Designing a nanobody against an actinomycete cyclase

The surface this nanobody covered on its target, a cyclase from Actinomycetes, took in an exposed helix with acidic side chains, the proline-rich loop after it, and a largely hydrophobic recess lined by strands and helices. All structures and binding outcomes here came from prediction, and none was measured.

Target sequence: MRRTLIVARMNAEDSADVARIFADSDATELPRMIGVDRRTLFRFHGLYFHLVEADADITGDLYKARSHPLYQDINERLAEFISPFDPGWREPKDAMAETFYSWSAT

Starting nanobody: EVQLVESGGGVVQPGGSLRLSCAASGFTFSKYSMEWVRQAPGKGPEWVSSISAKTRKILYADSVKGRFTISRDNSKNTLYLQMNSLRPEDTALYYCARGNYLLGFRWRGELDYSSQGTLVTVSS

This is the structural model for those sequences.
Amino acid sequence: MRRTLIVARMNAEDSADVARIFADSDATELPRMIGVDRRTLFRFHGLYFHLVEADADITGDLYKARSHPLYQDINERLAEFISPFDPGWREPKDAMAETFYSWSAT
Amino acid sequence: EVQLVESGGGVVQPGGSLRLSCAASGFTFSKYSMEWVRQAPGKGPEWVSSISAKTRKILYADSVKGRFTISRDNSKNTLYLQMNSLRPEDTALYYCARGNYLLGFRWRGELDYSSQGTLVTVSS
Repeated sequence: MRRTLIVARMNAEDSADVARIFADSDATELPRMIGVDRRTLFRFHGLYFHLVEADADITGDLYKARSHPLYQDINERLAEFISPFDPGWREPKDAMAETFYSWSAT
Repeated sequence: EVQLVESGGGVVQPGGSLRLSCAASGFTFSKYSMEWVRQAPGKGPEWVSSISAKTRKILYADSVKGRFTISRDNSKNTLYLQMNSLRPEDTALYYCARGNYLLGFRWRGELDYSSQGTLVTVSS
């Protein structure tokens, strides 16, 4: 299981709109195309946290999907509500949290 | 085919103003986020500003915040950049581009499209 945690800015009052955008997209084939097994969205004050769980690193499949109409649609819809944590953001990994500890009970 | 045509550049003294325009065709302009990028002589591209399709999100680079204003007119398929209080370091070739987004964020590592640009020179 591979976890990717994306961190960005979002007004707290917009979480319902963002959840609806993802619900619409998750009802399409897009999550399967990218290899997403689970998606969990969190908010905390003006922060947005997006946890993706998959069997493997999804970065390569995200790049392949970037020109697909379904991916472009959700990206343009999300652009109305979320923005980079750092406006100087240059690449996807700049929005991804660094893992610095992991533990499992099993 | 996607076409973006910039205009409004020129030579201006420090402290002056210019308004850039970007005429868009070949795609549904009102469905895309748009941005301005500039490239100074001998340097790589620098993102300046972006505006979402419905204008709900507007972002500026720290170097231009408070001086530049991005706007769009979806009925005319046109993007604008009002540049006030211009400084010599604003001298660059200015391009408009469709926003390139990944994971809901603008992607800077690859421009979706750009054209010839419009040259802005700020000198006394």

Numbering runs sequentially along each chain, not by an antibody scheme. Initially, binder Ser33 and the CDR2 loop held target Glu76 and Glu80, while CDR3 reached past target Asn75 into the recess. Each step made replacements in the baseline, meaning the best binder so far.

Step 1 was Tyr32Lys/Arg108Ile, which by prediction should bind more tightly than the starting design. Binder Tyr32 had only grazed target Gln72 and Glu76, whereas lysine packed against Glu76 and formed a salt bridge with it. Binder Ile108 gave up the arginine's hydrogen bonds to the backbone of target Pro87 and Trp89. The new charge pair plausibly outweighed that loss, though the replacements were not tested separately. Both entered the baseline.

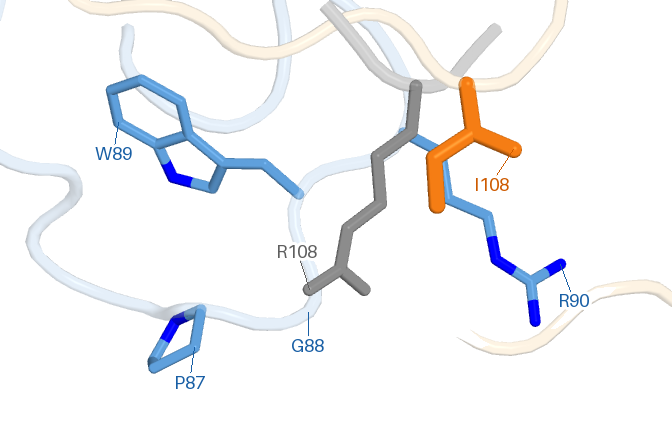
Arg108Ile beside target Pro87, Trp89 and Arg90, with the old side chain gray, the new one orange and target residues blue. Dashes in these pictures mark polar contacts in a single prediction; the text counts only contacts that most of the models share.

Step 2, Tyr101Gly/Leu102Phe, gave a variant also expected to bind more tightly, and it became the baseline. Glycine surrendered the tyrosine's packing on target Asn75 and Ala79. Where binder Leu102 had touched target Leu62, Tyr71 and Pro92, phenylalanine settled among Ile6, Ala8, Tyr48, Leu78 and Ile82, with a main-chain hydrogen bond to Asn75. A flexible glycine may have let the neighboring ring turn into this hydrophobic pocket.

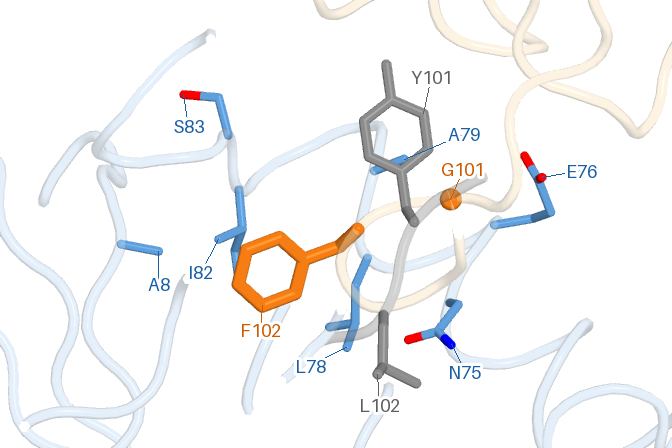
Tyr101Gly/Leu102Phe near target Ala8, Asn75, Leu78 and Ile82, with the old binder laid onto the new pose.

With Arg56Asn/Gly101Tyr introduced in step 3, predicted affinity fell sharply. No reliable pose emerged, so only the old contacts offered clues. Binder Arg56 had formed a salt bridge with target Asp14, hydrogen-bonded to Glu80 and packed on Phe81, a span that a short, neutral asparagine could hardly cover. Tyrosine may also have crowded the rearranged CDR3. Neither was kept.

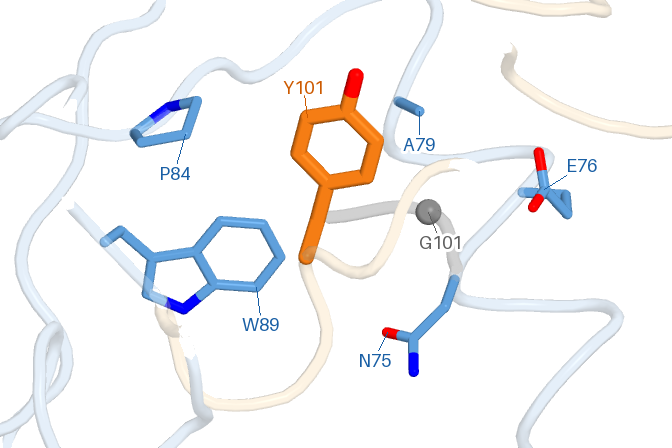
Gly101Tyr laid onto the earlier design's pose, near target Asn75, Glu76, Ala79 and Trp89.

In step 4, Ser33Asp/Phe105Asp greatly weakened modelled binding and was dropped. Binder Ser33 had hydrogen-bonded to target Glu76, but aspartate made no lasting contact, perhaps because the like charges repelled. Binder Phe105, by now lying against target Tyr63, Arg66, Glu91 and Pro92, gave way to a small acid that merely brushed Arg66 and Asn75. Either loss could have been costly.

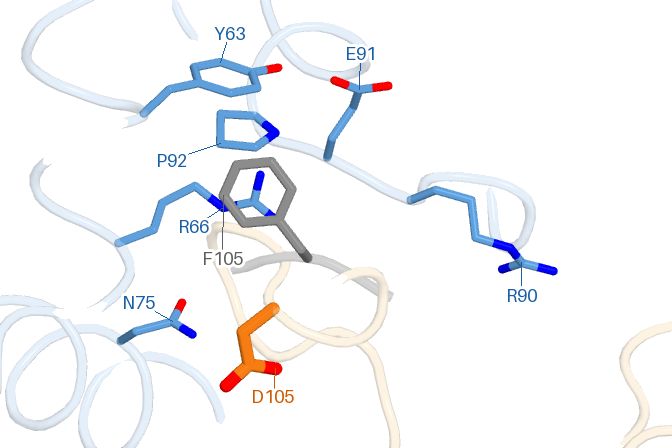
Phe105Asp among target Tyr63, Arg66, Glu91 and Pro92.

Step 5 examined Lys32Tyr/Gly101Trp, and the result was a large predicted loss. The salt bridge to target Glu76 disappeared. Tryptophan packed on target Ala79 and hydrogen-bonded to the Ile82 backbone, but binder Phe102 lost touch with target Ala8, suggesting that bulk next door disturbed its seating. The baseline stood.

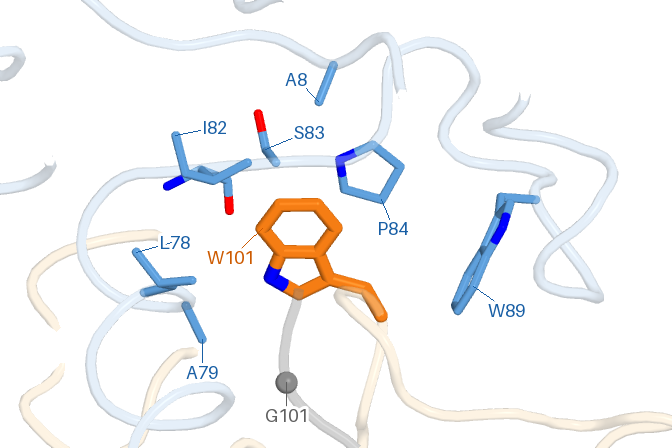
Gly101Trp near target Ala8, Ala79 and Ile82, with the old binder laid onto the new pose.

For step 6, Gly101Lys/Leu103Phe, the computed verdict was destabilizing for binding, and the pair was discarded. Lysine gained a salt bridge to target Glu76, and binder Phe103 reached target His50 and Leu62 while giving up Pro92. The pose shifted, however, and binder Phe102 traded target Ala8, Tyr48 and Leu78 for Leu62, Pro92 and Met96. An added charge pair apparently could not pay for displacing that ring.

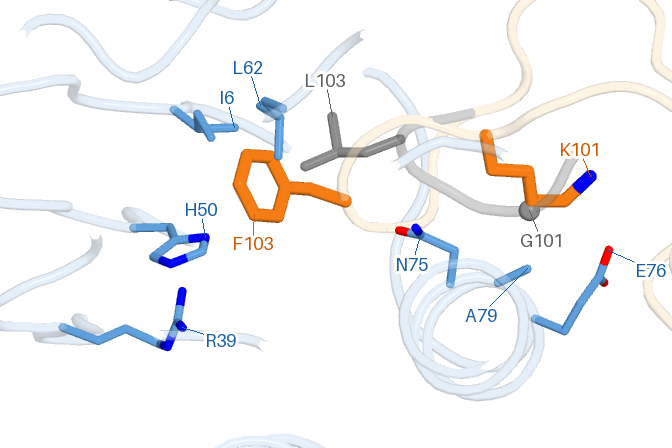
Gly101Lys/Leu103Phe with target Ile6, His50, Leu62 and Glu76.

The Lys32Tyr/Phe102Val variant of step 7 was predicted to bind less tightly than the baseline, which stayed in place. Tyrosine packed on target Glu76 but could not pair with its charge. Valine kept target Leu78 and Ile82 without reaching Ile6, Ala8 or Tyr48, so it probably underfilled the pocket. Binder Leu103 also lost its backbone hydrogen bond to target Tyr71.

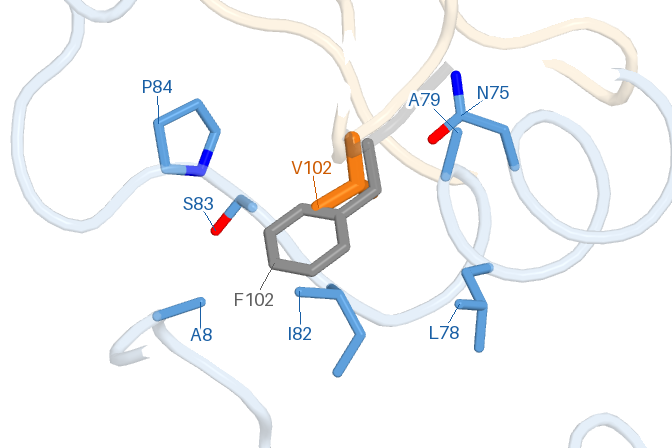
Phe102Val beside target Ala8, Leu78, Ala79 and Ile82.

Taken as a pair, Lys32His/Phe102Leu in step 8 was likewise expected to bind less tightly and was set aside. Histidine, mostly uncharged at neutral pH, scarcely met target Glu76. Leucine retained only the packing on target Leu78, and binder Leu103 lost its backbone hydrogen bonds to target Tyr71 and Asn75. Hydrophobicity alone seemed insufficient at position 102, although the missing salt bridge again confounded the comparison.

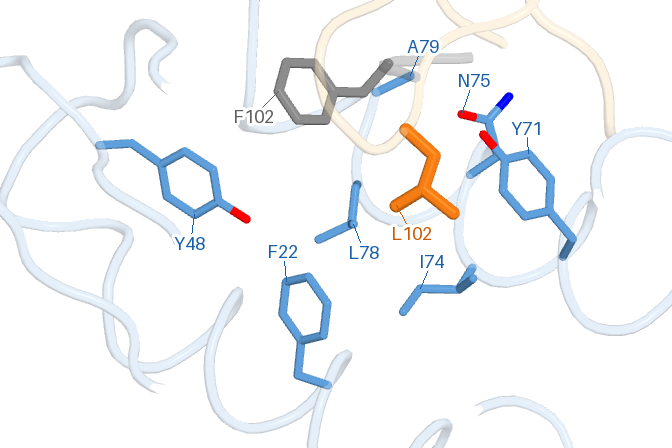
Phe102Leu with target Tyr48, Tyr71, Asn75 and Leu78.

When step 9 introduced Lys57Phe/Gly104His, computed affinity dropped steeply, and neither replacement survived. The variant could not be placed with confidence. Binder Lys57 had rested on target Glu80 and Phe81, while Gly104 lay close to target Tyr71, Asn75 and the loop around Trp89. Histidine may not have fitted there, but without a pose that remained a guess.

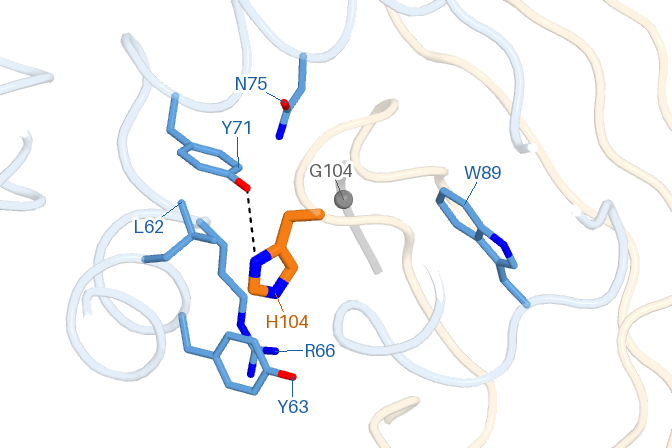
Gly104His near target Tyr63, Arg66, Tyr71, Asn75 and Trp89.

Ser52His/Thr55His, step 10, severely weakened predicted binding and was rejected. Again there was no trustworthy pose. Binder Ser52 had packed against target Glu80 and hydrogen-bonded to it, with Thr55 at the fringe of the same residue. A small hydroxyl suits a closely held carboxylate, and the imidazole rings may have crowded it out.

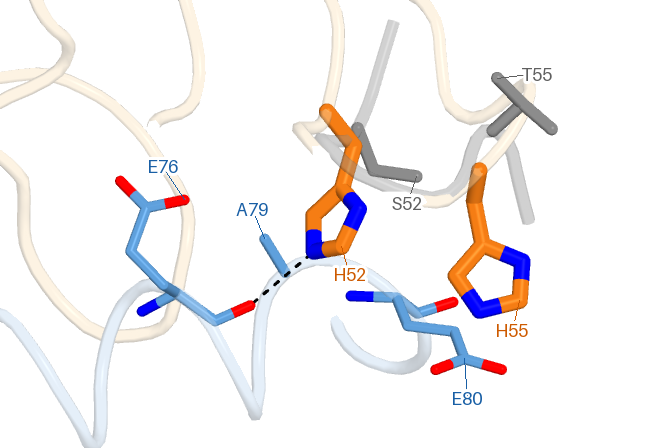
Ser52His/Thr55His beside target Glu76, Ala79 and Glu80.

Step 11 tested Thr55Gly/Asn100Ser, and the result was a predicted gain that made it the baseline. Binder position 55 only skimmed target Glu80 before and after. Serine, like the asparagine, lightly touched target Asn75, and it now brushed Glu76 too. These contacts did not explain the improvement, though smaller residues might have eased strain in the loops.

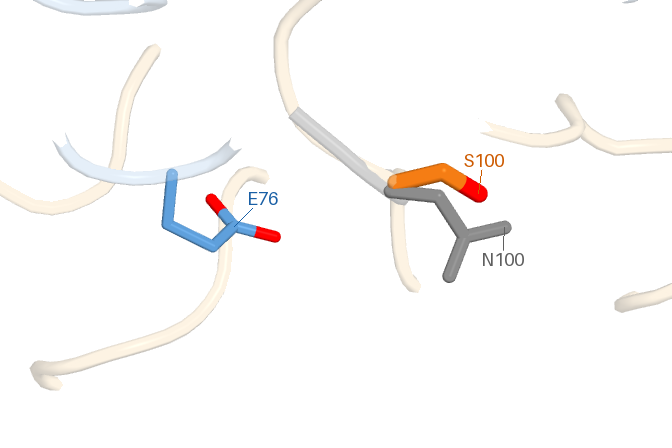
Asn100Ser next to target Glu76.

Step 12, Gly104Glu/Arg106Lys, was computed to be strongly destabilizing for binding and went no further. Glutamate formed a salt bridge with target Arg66, but binder Phe105 came away from that arginine and from target Tyr63. Binder Arg106 had hydrogen-bonded to the backbone of target Pro87, Trp89 and Arg90, whereas lysine hardly reached Arg90. Keeping the charge evidently did not preserve the bonding geometry of a guanidinium group.

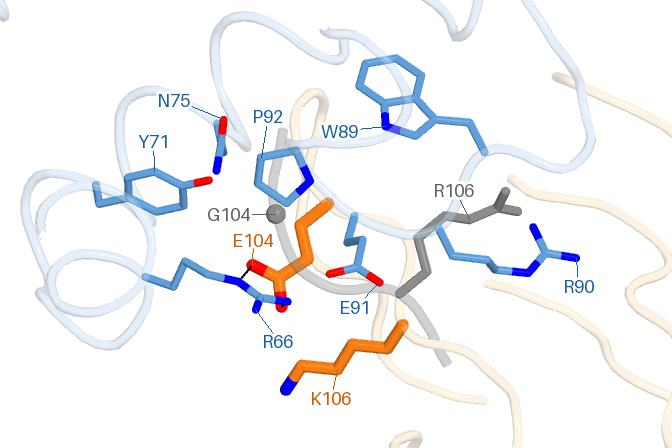
Gly104Glu/Arg106Lys with target Arg66, Trp89 and Arg90.

Step 13 was Phe102Tyr/Asp112Tyr, which according to the prediction should bind more tightly, and both replacements were carried forward. Binder Tyr102 no longer packed on target Ile6 and Ala8, but it kept Tyr48, Leu78, Ile82 and the main-chain bond to Asn75, and added hydrogen bonds to Tyr48 and His50. Satisfying polar groups inside the pocket was the likeliest benefit. Binder position 112 had no stable target contact either way, though an indirect contribution remained possible.

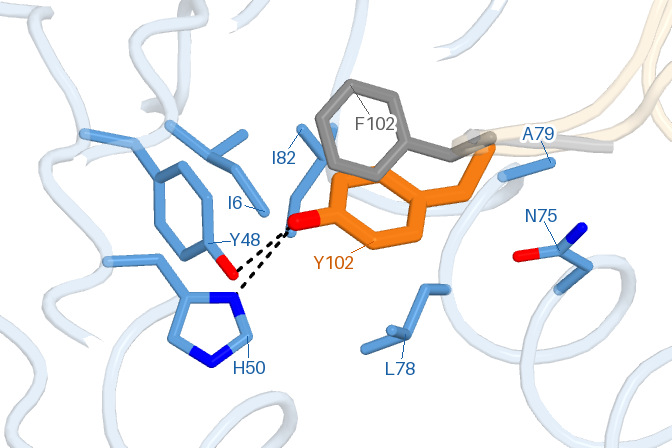
Phe102Tyr among target Tyr48, His50, Asn75, Leu78 and Ile82.

Taken together, Ser100Asn/Tyr102Leu in step 14 was expected to bind far less tightly, leaving the baseline unchanged. Binder Ser100 had come to pack on target Trp89, which asparagine did not do. Leucine lost the hydrogen bonds in the pocket and only grazed target Asn75 and Leu78. Binder Trp47 and Leu59 also parted from target Pro87 and Ser83, respectively, suggesting that the loosening spread beyond CDR3.

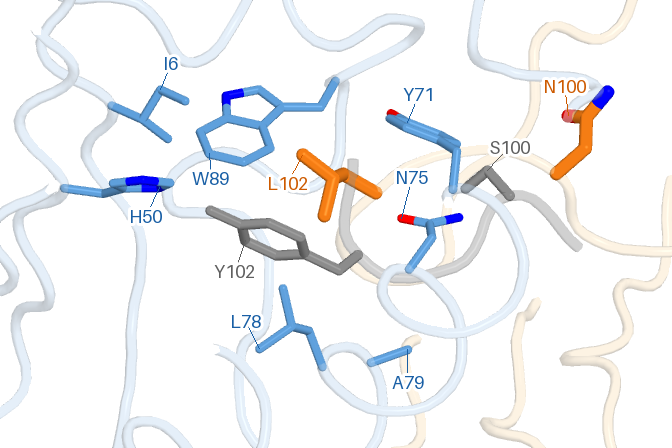
Ser100Asn/Tyr102Leu near target His50, Asn75, Leu78 and Trp89.

With Gly99Tyr/Leu103Phe in step 15, modelled affinity fell a long way, and the pair was dropped. Tyrosine, like the glycine, made only glancing contact. Binder Leu103 had packed on target Ile6 and Pro92, with backbone bonds to Tyr71 and Asn75, while phenylalanine instead met Phe22, His50 and Leu78. It may have competed for space with binder Tyr102, which lost its hydrogen bond to target Tyr48. Binder Lys32 also exchanged its salt bridge for a hydrogen bond to target Gln72.

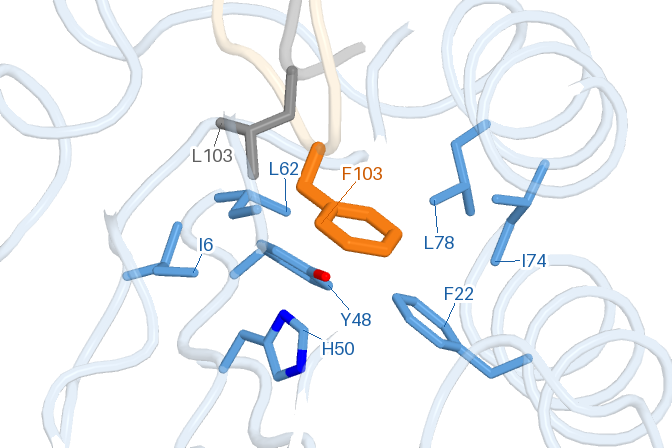
Leu103Phe among target Ile6, Phe22, His50 and Leu78.

In step 16, Ala53Val/Arg106Leu greatly weakened predicted binding and was not retained. Valine preserved the backbone hydrogen bond to target Glu80 and added packing on Glu76. Leucine, whose side chain cannot donate hydrogen bonds, lost the arginine's hold on target Pro87, Trp89 and Arg90, and binder Ser100 slipped off Trp89 as well. As in step 12, releasing this target loop was a plausible cause.

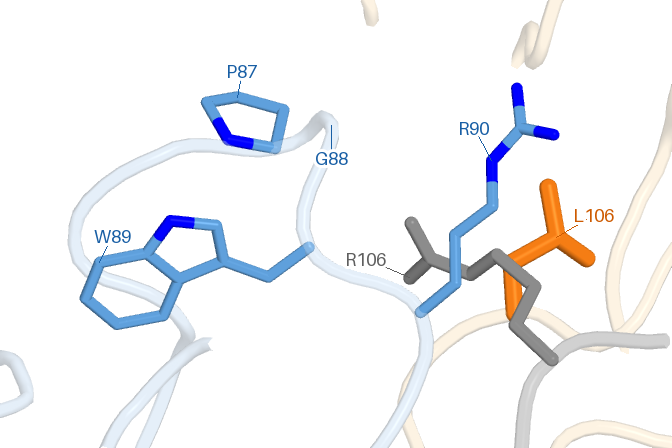
Arg106Leu beside target Pro87, Gly88, Trp89 and Arg90.

Step 17 examined Ser52Asn/Lys57Phe, and the result was a large computed loss against the baseline. Asparagine bonded to the backbone of target Ala79, abandoning the serine's partner, Glu80. Phenylalanine kept the lysine's packing on target Glu80 and Phe81 and added Ser83, but binder Arg56 lost its packing on Glu80 and Phe81 and its backbone bond to Glu80. The bulkier pair probably distorted the fit of CDR2 around that glutamate.

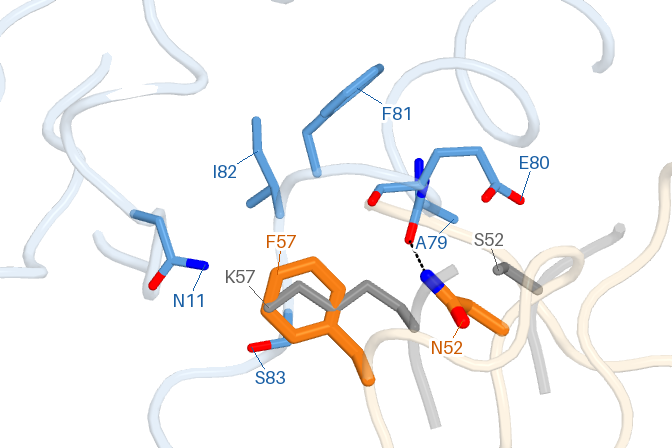
Ser52Asn/Lys57Phe with target Ala79, Glu80, Phe81 and Ser83.

The best design overall was the baseline from step 13, carrying Tyr32Lys/Thr55Gly/Asn100Ser/Tyr101Gly/Leu102Tyr/Arg108Ile/Asp112Tyr relative to the start. It was predicted to bind far better than the starting nanobody, with a confidently modelled interface.

Final nanobody: EVQLVESGGGVVQPGGSLRLSCAASGFTFSKKSMEWVRQAPGKGPEWVSSISAKGRKILYADSVKGRFTISRDNSKNTLYLQMNSLRPEDTALYYCARGSGYLGFRWIGELYYSSQGTLVTVSS

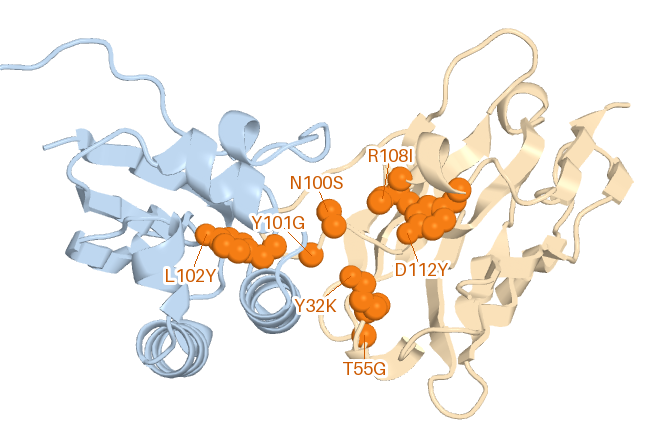
The whole final complex, with the target pale blue, the binder pale orange and side chains that differ from the start as orange spheres.

For the target's recess, the predictions favored an aromatic ring at binder position 102, best of all a tyrosine that packed on target Leu78 and Ile82 while hydrogen-bonding to Tyr48 and His50. Around it they favored small binder residues, with glycine at 99, 101 and 104 and serine at 100. Binder Leu103 covered target Ile6 and Pro92, Phe105 lay against target Tyr63 and Arg66, and Arg106 held the backbone of the target loop. Along the acidic helix, they favored a positive Lys32 and the hydroxyl of Ser33 facing target Glu76, and an intact binder cluster of Ser52, Arg56 and Lys57 around target Glu80, with the arginine also reaching Asp14.

The predictions disfavored variants with bulk at those CDR3 glycines, an aliphatic residue at 102, phenylalanine at 103, acids at 33 and 105, larger residues at 52, or substitutes for Arg56 and Arg106. Because replacements came in pairs, each single-position preference remained an inference. Repeatedly, though, a variant that gained a contact while unsettling established ones was predicted to bind more weakly.